Researcher: The target is a bacterial ferritin: MDAQEVCYTREGAISKAIEMETESFSTYQKAYQQIKERRARELAKELALDELEHKYTLEKAFFEETVALHDSGDKEGPTMKLSMLLEDKPLGPNATDQDLMIHSIHEEKRAVDFYKAMATQCVGAPMEAMFKRLSKDEESHLARLETLYEDIYMKDM

The starting design is an 84-residue minibinder: DDDDDVLAAVSALFSSFLAAVEEASSDSDDDDYDEDDRILLAFFSVYNENPHLSDPLAYSREGSKVNYLGLFALFKAVISYLRR

Structure prediction before any mutation:
Amino acid sequence: MDAQEVCYTREGAISKAIEMETESFSTYQKAYQQIKERRARELAKELALDELEHKYTLEKAFFEETVALHDSGDKEGPTMKLSMLLEDKPLGPNATDQDLMIHSIHEEKRAVDFYKAMATQCVGAPMEAMFKRLSKDEESHLARLETLYEDIYMKDM
Amino acid sequence: DDDDDVLAAVSALFSSFLAAVEEASSDSDDDDYDEDDRILLAFFSVYNENPHLSDPLAYSREGSKVNYLGLFALFKAVISYLRR
């Protein structure tokens, strides 16, 4: 009943990924405009740009039917699994900086899992390398968010 | 003809972006943002004002392709400036 049981069509997988990146970009735009803590705001700025670049990569694959293979680099840090400890709440008009960071951590975890599933389920498809690189990028985003969240909200405990 | 459509989309988006930059530059009381931040916010404004670019799969494939190419051109210019 999940994506694991049925491999998405090429266009279906790309279309779902574009939707996810659009939602993430919207979250980071909001975070960038609302967050007062400077380090978190600067991270939101960087992540908004990265998610928009992911969206463009996916749109190019969708519209031009070509897949650009990119090196992900070596930046792969451990994650703290904070999504298992922190409750994601719907973002209301009164969301705090902390609420926005928790929501972002959950979005990145979902993105990591989605891209890993797409890369694994469609082994041998031309898009496997693309989804693997996107998954690695989202793992880096998750690690950066979790490290900053710990620094801001957990170190004084 | 596709090239002409893309050039028209790029021109329209850059004009909107420049107008948004001018409006942001007149606001001196909000000093938490530097000039680079104001340029990025102007780009976000153009992006958000163009709903067919934010949901490209809801439109015709040809129209959506022209729009994503126009937005990409603007995005690359903004990124190149911010990371110079």

Where does it sit?

Modeller: All structures and binding effects here are model predictions, not laboratory measurements. The site is a helical face of ferritin. Binder helix 2 lies against target Phe25, Gln29, Tyr32 and Leu52. Helix 3 follows target Leu49, Leu52, Tyr56 and Phe63, and the loop before it also meets Phe63. Charged residues border this greasy strip.

Researcher: The first candidate changes the binder's Phe43 to Asp, Leu53 to Glu, Phe75 to Trp and Ile79 to Tyr. What happens?

Modeller: Computed binding goes down sharply, with no reliable placement on the target. Binder Phe43, Phe75 and Ile79 originally cover target Leu52 and Leu49, so charge and added bulk may spoil that nonpolar fit. The starting design stays.

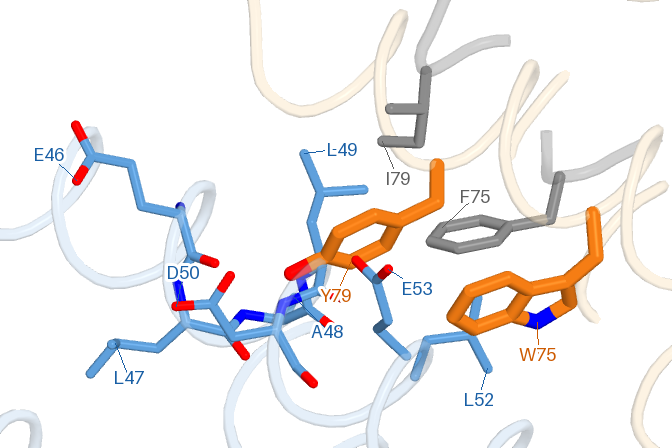
Phe75 to Trp and Ile79 to Tyr, overlaid on the earlier pose near target Leu49, Leu52 and Glu53, with old side chains gray, new ones orange and target residues blue. These views use one predicted model apiece and draw its polar contacts as dashes; the text goes by what most predictions agree on, which may be fewer bonds.

Researcher: What about Pro56 to Lys, Lys65 to Leu, Phe75 to Met and Ile79 to Leu?

Modeller: It is predicted to bind worse and is dropped. Met75 and Leu79 both reach target Leu52 and Tyr56, but Lys56 gives up the loop proline's contact with target Glu59 and Phe63. That loss may outweigh the repacking.

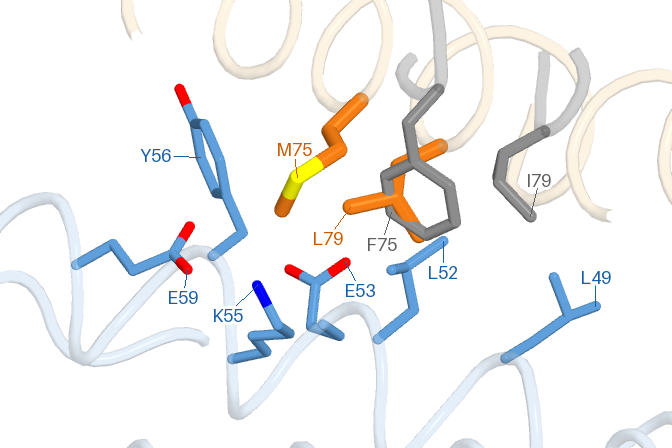
Phe75 to Met and Ile79 to Leu beside target Leu49, Leu52 and Tyr56.

Researcher: And Pro51 to Ala, Lys65 to Tyr, Leu69 to Phe and Phe72 to Met?

Modeller: Predicted affinity rises. Where Lys65 only grazes target Phe63 and Glu64, tyrosine rests against both, plausibly because a ring offers more surface. Met72 still meets target Tyr56, while Ala51 and Phe69 contribute little directly. No mutation is isolated, and all four carry forward in the best design so far.

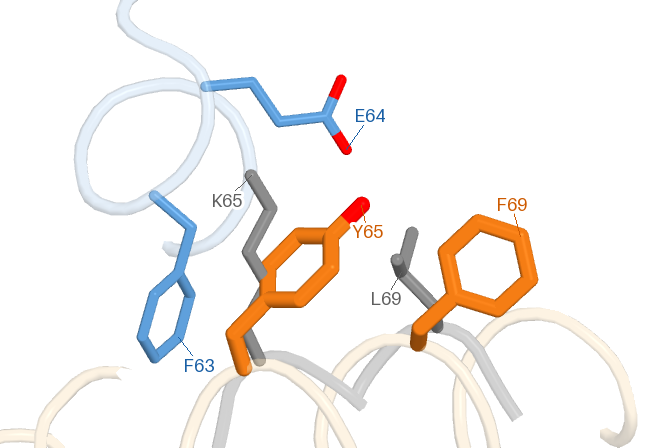
Lys65 to Tyr and Leu69 to Phe near target Phe63 and Glu64.

Researcher: How do Leu40 to Arg and Ser64 to Asn fare on that background?

Modeller: They underperform badly in silico. Arg40 keeps leucine's contacts with target Tyr32 and Lys45 but puts a positive charge beside that lysine, and binder Asp37 loses its salt bridge to it. Asn64 also lacks serine's contact with target Phe63. Either could hurt, and neither is kept.

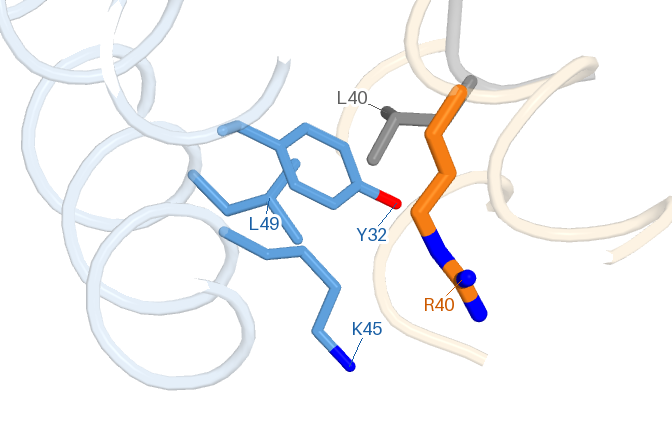
Leu40 to Arg beside target Tyr32 and Lys45.

Researcher: Suppose Phe44 goes to Pro and Phe75 to Trp?

Modeller: Predicted affinity falls steeply, and no dependable complex emerges. Binder Phe44 normally lies across target Phe25, Gln29 and Tyr32. Proline removes that ring and probably distorts helix 2, while Trp75 may crowd target Leu52.

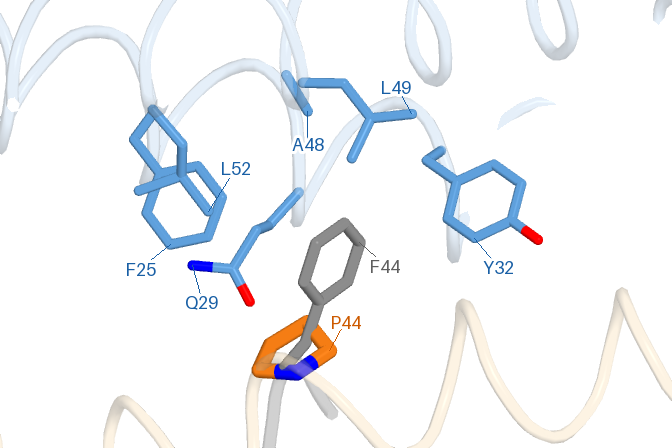
Phe44 to Pro, overlaid on the earlier pose near target Phe25, Gln29 and Tyr32.

Researcher: What of Phe44 to Arg with Ser64 to Lys?

Modeller: This pair is predicted to bind far worse, with an uncertain placement. Long, charged side chains replace residues that sit against target Phe25 and Phe63, and these aromatic patches probably suit them poorly.

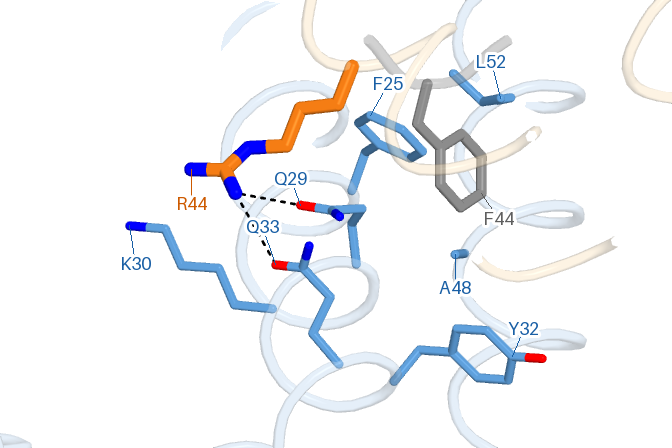
Phe44 to Arg near target Phe25, Gln29 and Tyr32.

Researcher: And Leu40 to Lys, Leu41 to Ile, Phe44 to Ile and Tyr47 to Arg?

Modeller: Computed binding goes down heavily, leaving no trustworthy pose. These helix 2 residues normally cover target Tyr32, Phe25 and Leu52. The mutations remove aromatic rings and may bring positive charge near target Lys45 and Lys55, but their effects cannot be separated.

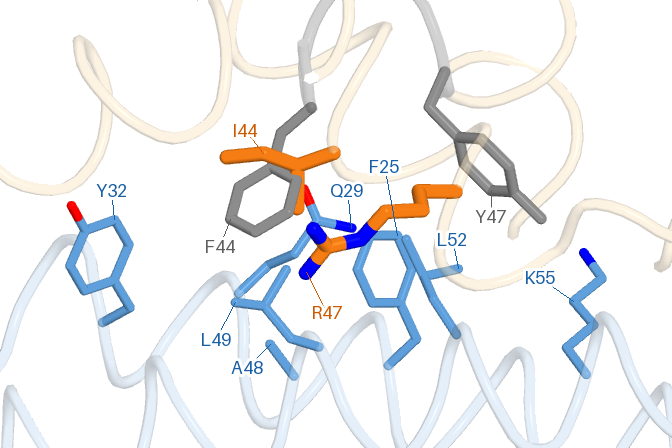
Phe44 to Ile and Tyr47 to Arg, overlaid on the earlier pose near target Phe25, Leu52 and Lys55.

Researcher: How about Leu40 to Asp with Ile79 to Met?

Modeller: Predicted affinity falls a long way. Asp40 hydrogen-bonds to target Tyr32 and pairs with Lys45, and Met79 reaches target Leu52 as well as Leu49. However, binder Asp37 loses its own bridge to Lys45, and binder Phe43 leaves Leu52. The new polar contacts may not repay the cost of taking aspartate out of water.

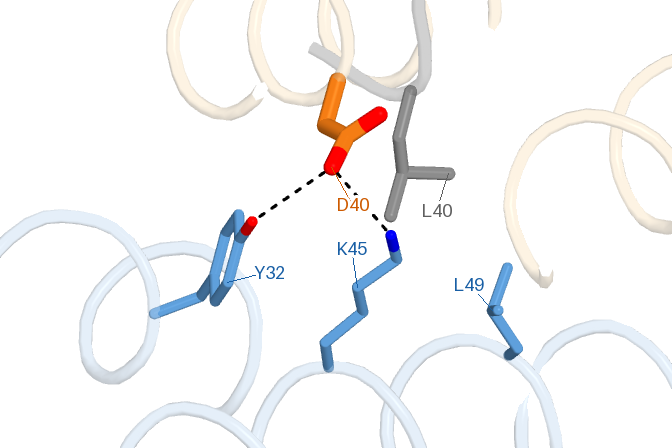
Leu40 to Asp beside target Tyr32 and Lys45.

Researcher: What comes of Asp37 to Glu and Ser64 to Ala?

Modeller: The candidate outperforms the best design so far in silico, and both mutations are kept. The longer Glu37 retains the hydrogen bond to target Tyr32 and switches its salt bridge from target Lys45 to Arg41. Ala64 stays against target Phe63; being small, nonpolar and helix-friendly, it may fit better there. Either could be responsible.

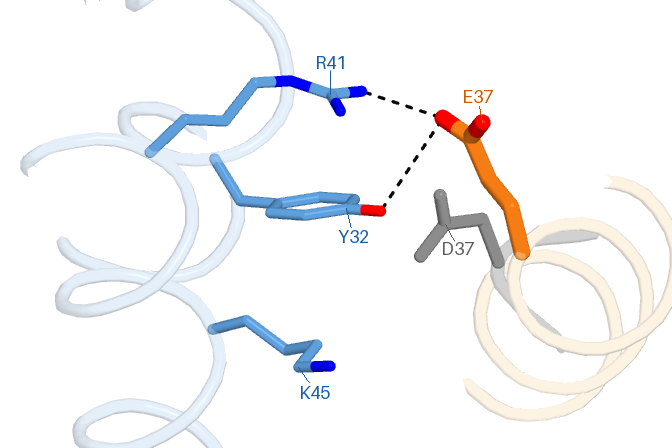
Asp37 to Glu among target Tyr32, Arg41 and Lys45.

Researcher: From there, what about Phe44 to Ala, Tyr65 to Trp, Leu71 to Met and Met72 to Trp?

Modeller: Computed binding goes down greatly, and the binder shifts. Ala44 still touches target Phe25 and Gln29, with much less surface, and Trp65 loses tyrosine's hold on target Phe63 and Glu64. Trp72 adds contact with target Lys60, apparently too little to compensate.

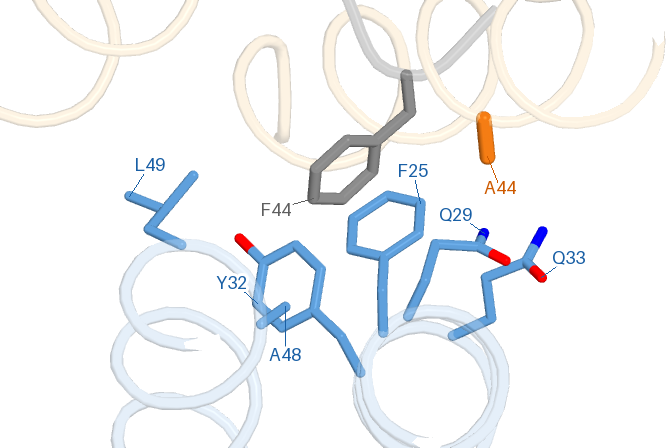
Phe44 to Ala near target Phe25 and Gln29.

Researcher: And Leu40 to Val with Leu71 to Gln?

Modeller: Predicted affinity holds roughly level, so neither is adopted. Valine preserves the contacts with target Tyr32 and Lys45, suggesting a smaller nonpolar residue suffices. Gln71 newly meets target Tyr56, without evident benefit.

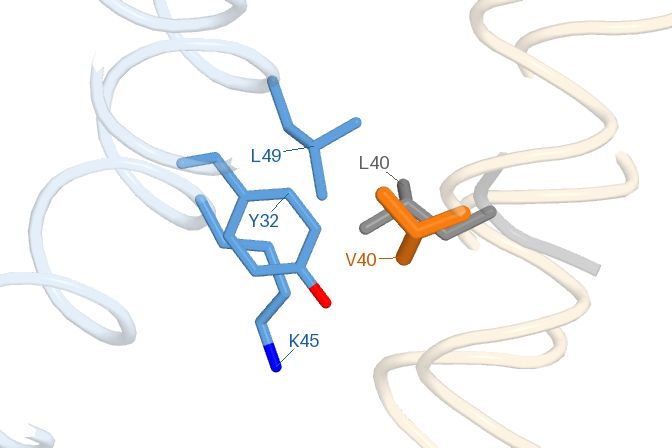
Leu40 to Val beside target Tyr32 and Lys45.

Researcher: What if Leu40 to Val comes with Glu37 to Ser, Leu71 to Arg and Ile79 to Ala?

Modeller: That is predicted to bind much worse. Ser37 hydrogen-bonds to target Tyr32 and Arg41 but cannot form a salt bridge, and Ala79 no longer reaches target Leu49. Arg71 pairs with target Glu59 while sitting near the like-charged Lys55. Since Val40 is tolerated with Gln71, the other mutations are likelier causes.

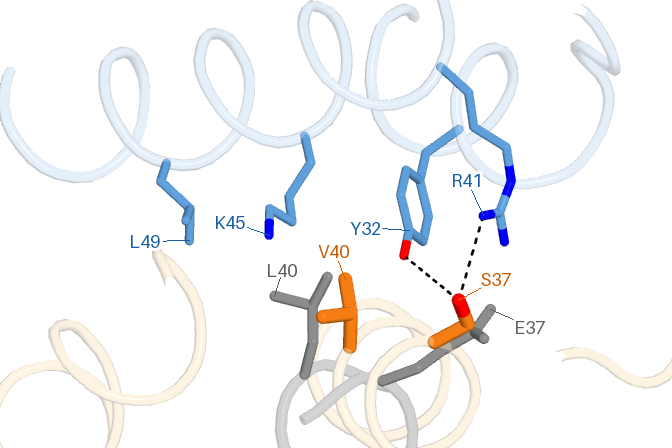
Leu40 to Val and Glu37 to Ser near target Tyr32, Arg41 and Lys45.

Researcher: How do Ser15 to Glu and Asp32 to Glu compare?

Modeller: Computed binding is essentially unchanged. Neither binder position, in helix 1 and helix 2 respectively, engages ferritin steadily before or after. The best design so far stands.

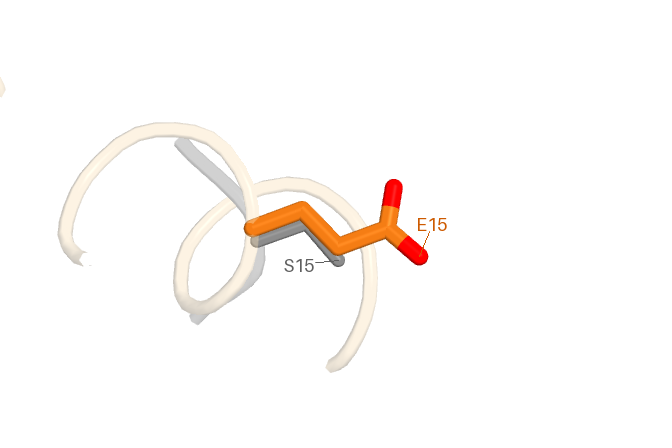
Ser15 to Glu, with no target residue near enough to draw.

Researcher: What about Tyr47 to Phe and Tyr68 to Gln?

Modeller: They underperform by a wide margin in silico. Phe47 still covers target Phe25 and Leu52, though it cannot hydrogen-bond to Lys55. Binder Tyr68 spans target Tyr56, Glu59 and Phe63 and hydrogen-bonds to Glu64, whereas glutamine merely brushes Glu64. Losing that ring is probably the larger cost.

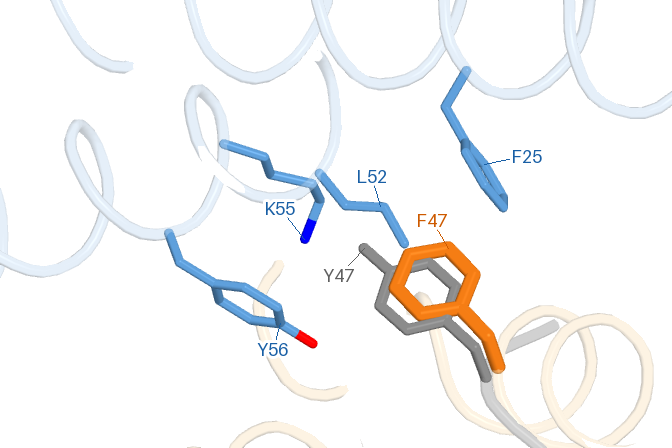
Tyr47 to Phe beside target Phe25, Leu52 and Lys55.

Researcher: And Phe44 to Val, Pro56 to Gly, Arg61 to Pro and Ala64 to Ile?

Modeller: Predicted affinity falls drastically, with no credible docking. Besides removing the ring beside target Phe25, this alters the residues around target Phe62 and Phe63, including binder Arg61, which hydrogen-bonds to the Phe62 backbone. Glycine may loosen the loop, and proline may disturb helix 3.

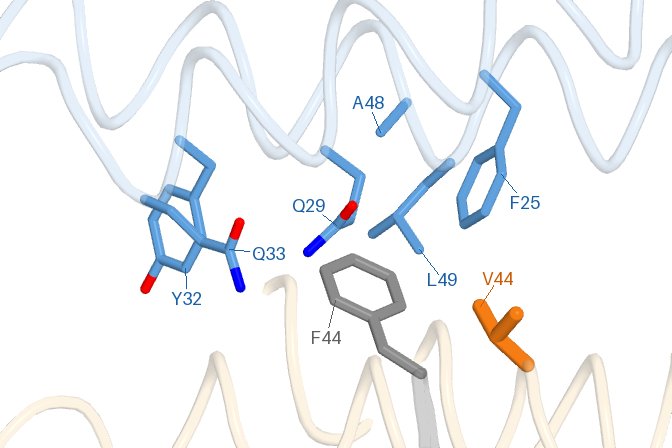
Phe44 to Val near target Phe25, Gln29 and Tyr32.

Researcher: What does Leu40 to Val do alongside Pro56 to Ile?

Modeller: Computed binding goes down severely, and the pose moves. Val40 keeps its contacts, but Ile56 loses proline's seat on target Phe62 and Phe63, and binder Arg61, Ala64 and Tyr68 lose contacts too. Given the earlier tolerance of Val40, this points to the proline, whose rigid ring may position the loop.

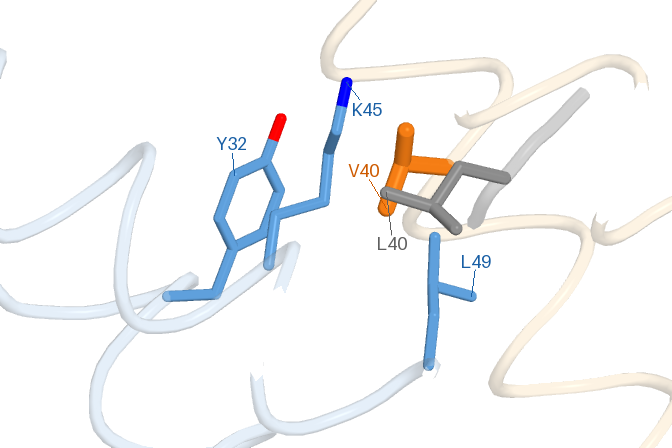
Leu40 to Val next to target Tyr32 and Lys45.

Researcher: How about Leu41 to Phe, Arg61 to Met, Leu71 to His and Arg83 to Asn?

Modeller: The combination is predicted to bind worse. Phe41 matches leucine's contacts with target Tyr32 and Gln33, and His71 meets target Tyr56. But Met61 trades the hydrogen bond to the target backbone for nonpolar contact, and Asn83 forfeits salt bridges to target Glu46 and Asp50. Those polar losses may explain it.

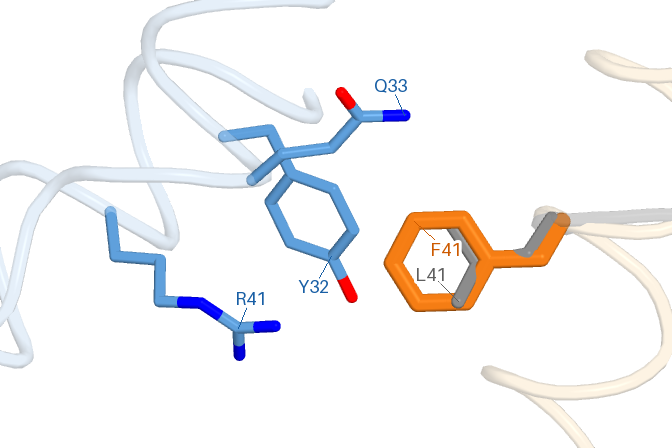
Leu41 to Phe beside target Tyr32 and Gln33.

Researcher: And Tyr47 to Ile with Lys76 to Arg?

Modeller: It performs about the same in silico and is not adopted. Ile47 covers target Phe25 and Leu52 without the hydrogen bond to Lys55, and Arg76 loses lysine's bridge to target Glu53. Both links seem dispensable, although binder Phe44 gains contacts that may compensate.

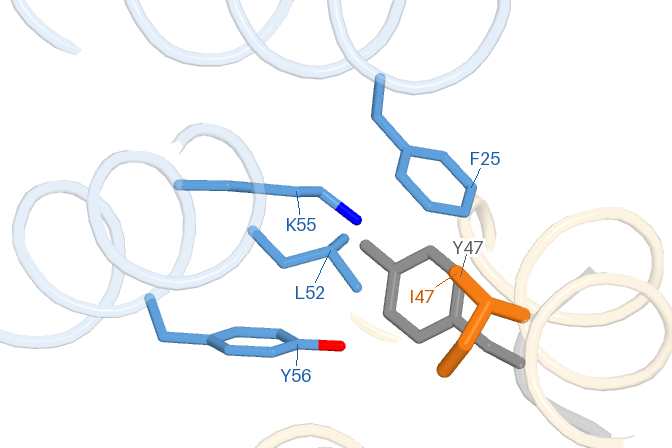
Tyr47 to Ile beside target Phe25, Leu52 and Lys55.

Researcher: Which design is best overall?

Modeller: The one carrying Asp37 to Glu, Pro51 to Ala, Ser64 to Ala, Lys65 to Tyr, Leu69 to Phe and Phe72 to Met. It is predicted to bind far better than the start, with a confidently modelled interface.

Its sequence is: DDDDDVLAAVSALFSSFLAAVEEASSDSDDDDYDEDERILLAFFSVYNENAHLSDPLAYSREGAYVNYFGLMALFKAVISYLRR

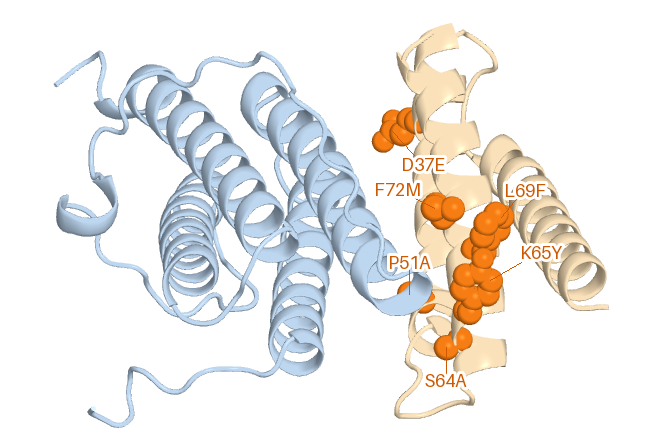
The final complex, with the target pale blue, the binder pale orange and side chains that differ from the start as orange spheres.

Researcher: So what does this target want from a binder?

Modeller: The predictions favor a continuous nonpolar face with matched charges at its edges. On binder helix 2, that means Phe44 against target Phe25 and Gln29, and uncharged, greasy residues at 40, 41, 43 and 47, with Val40 and Ile47 tolerated. Around target Phe63, they favor binder Pro56, a small Ala64 and the rings of Tyr65 and Tyr68. Binder Met72, Phe75 and Ile79 continue the strip over target Tyr56, Leu52 and Leu49.

At the edges, they favor binder Glu37 facing target Arg41, binder Arg83 facing target Glu46 and Asp50, and binder Arg61 reaching the target backbone. They disfavor charge at binder positions 40, 43 and 44, larger residues at 64, and replacing Phe44, Pro56 or Tyr68. Because the mutations come in groups, each single-position preference remains an inference.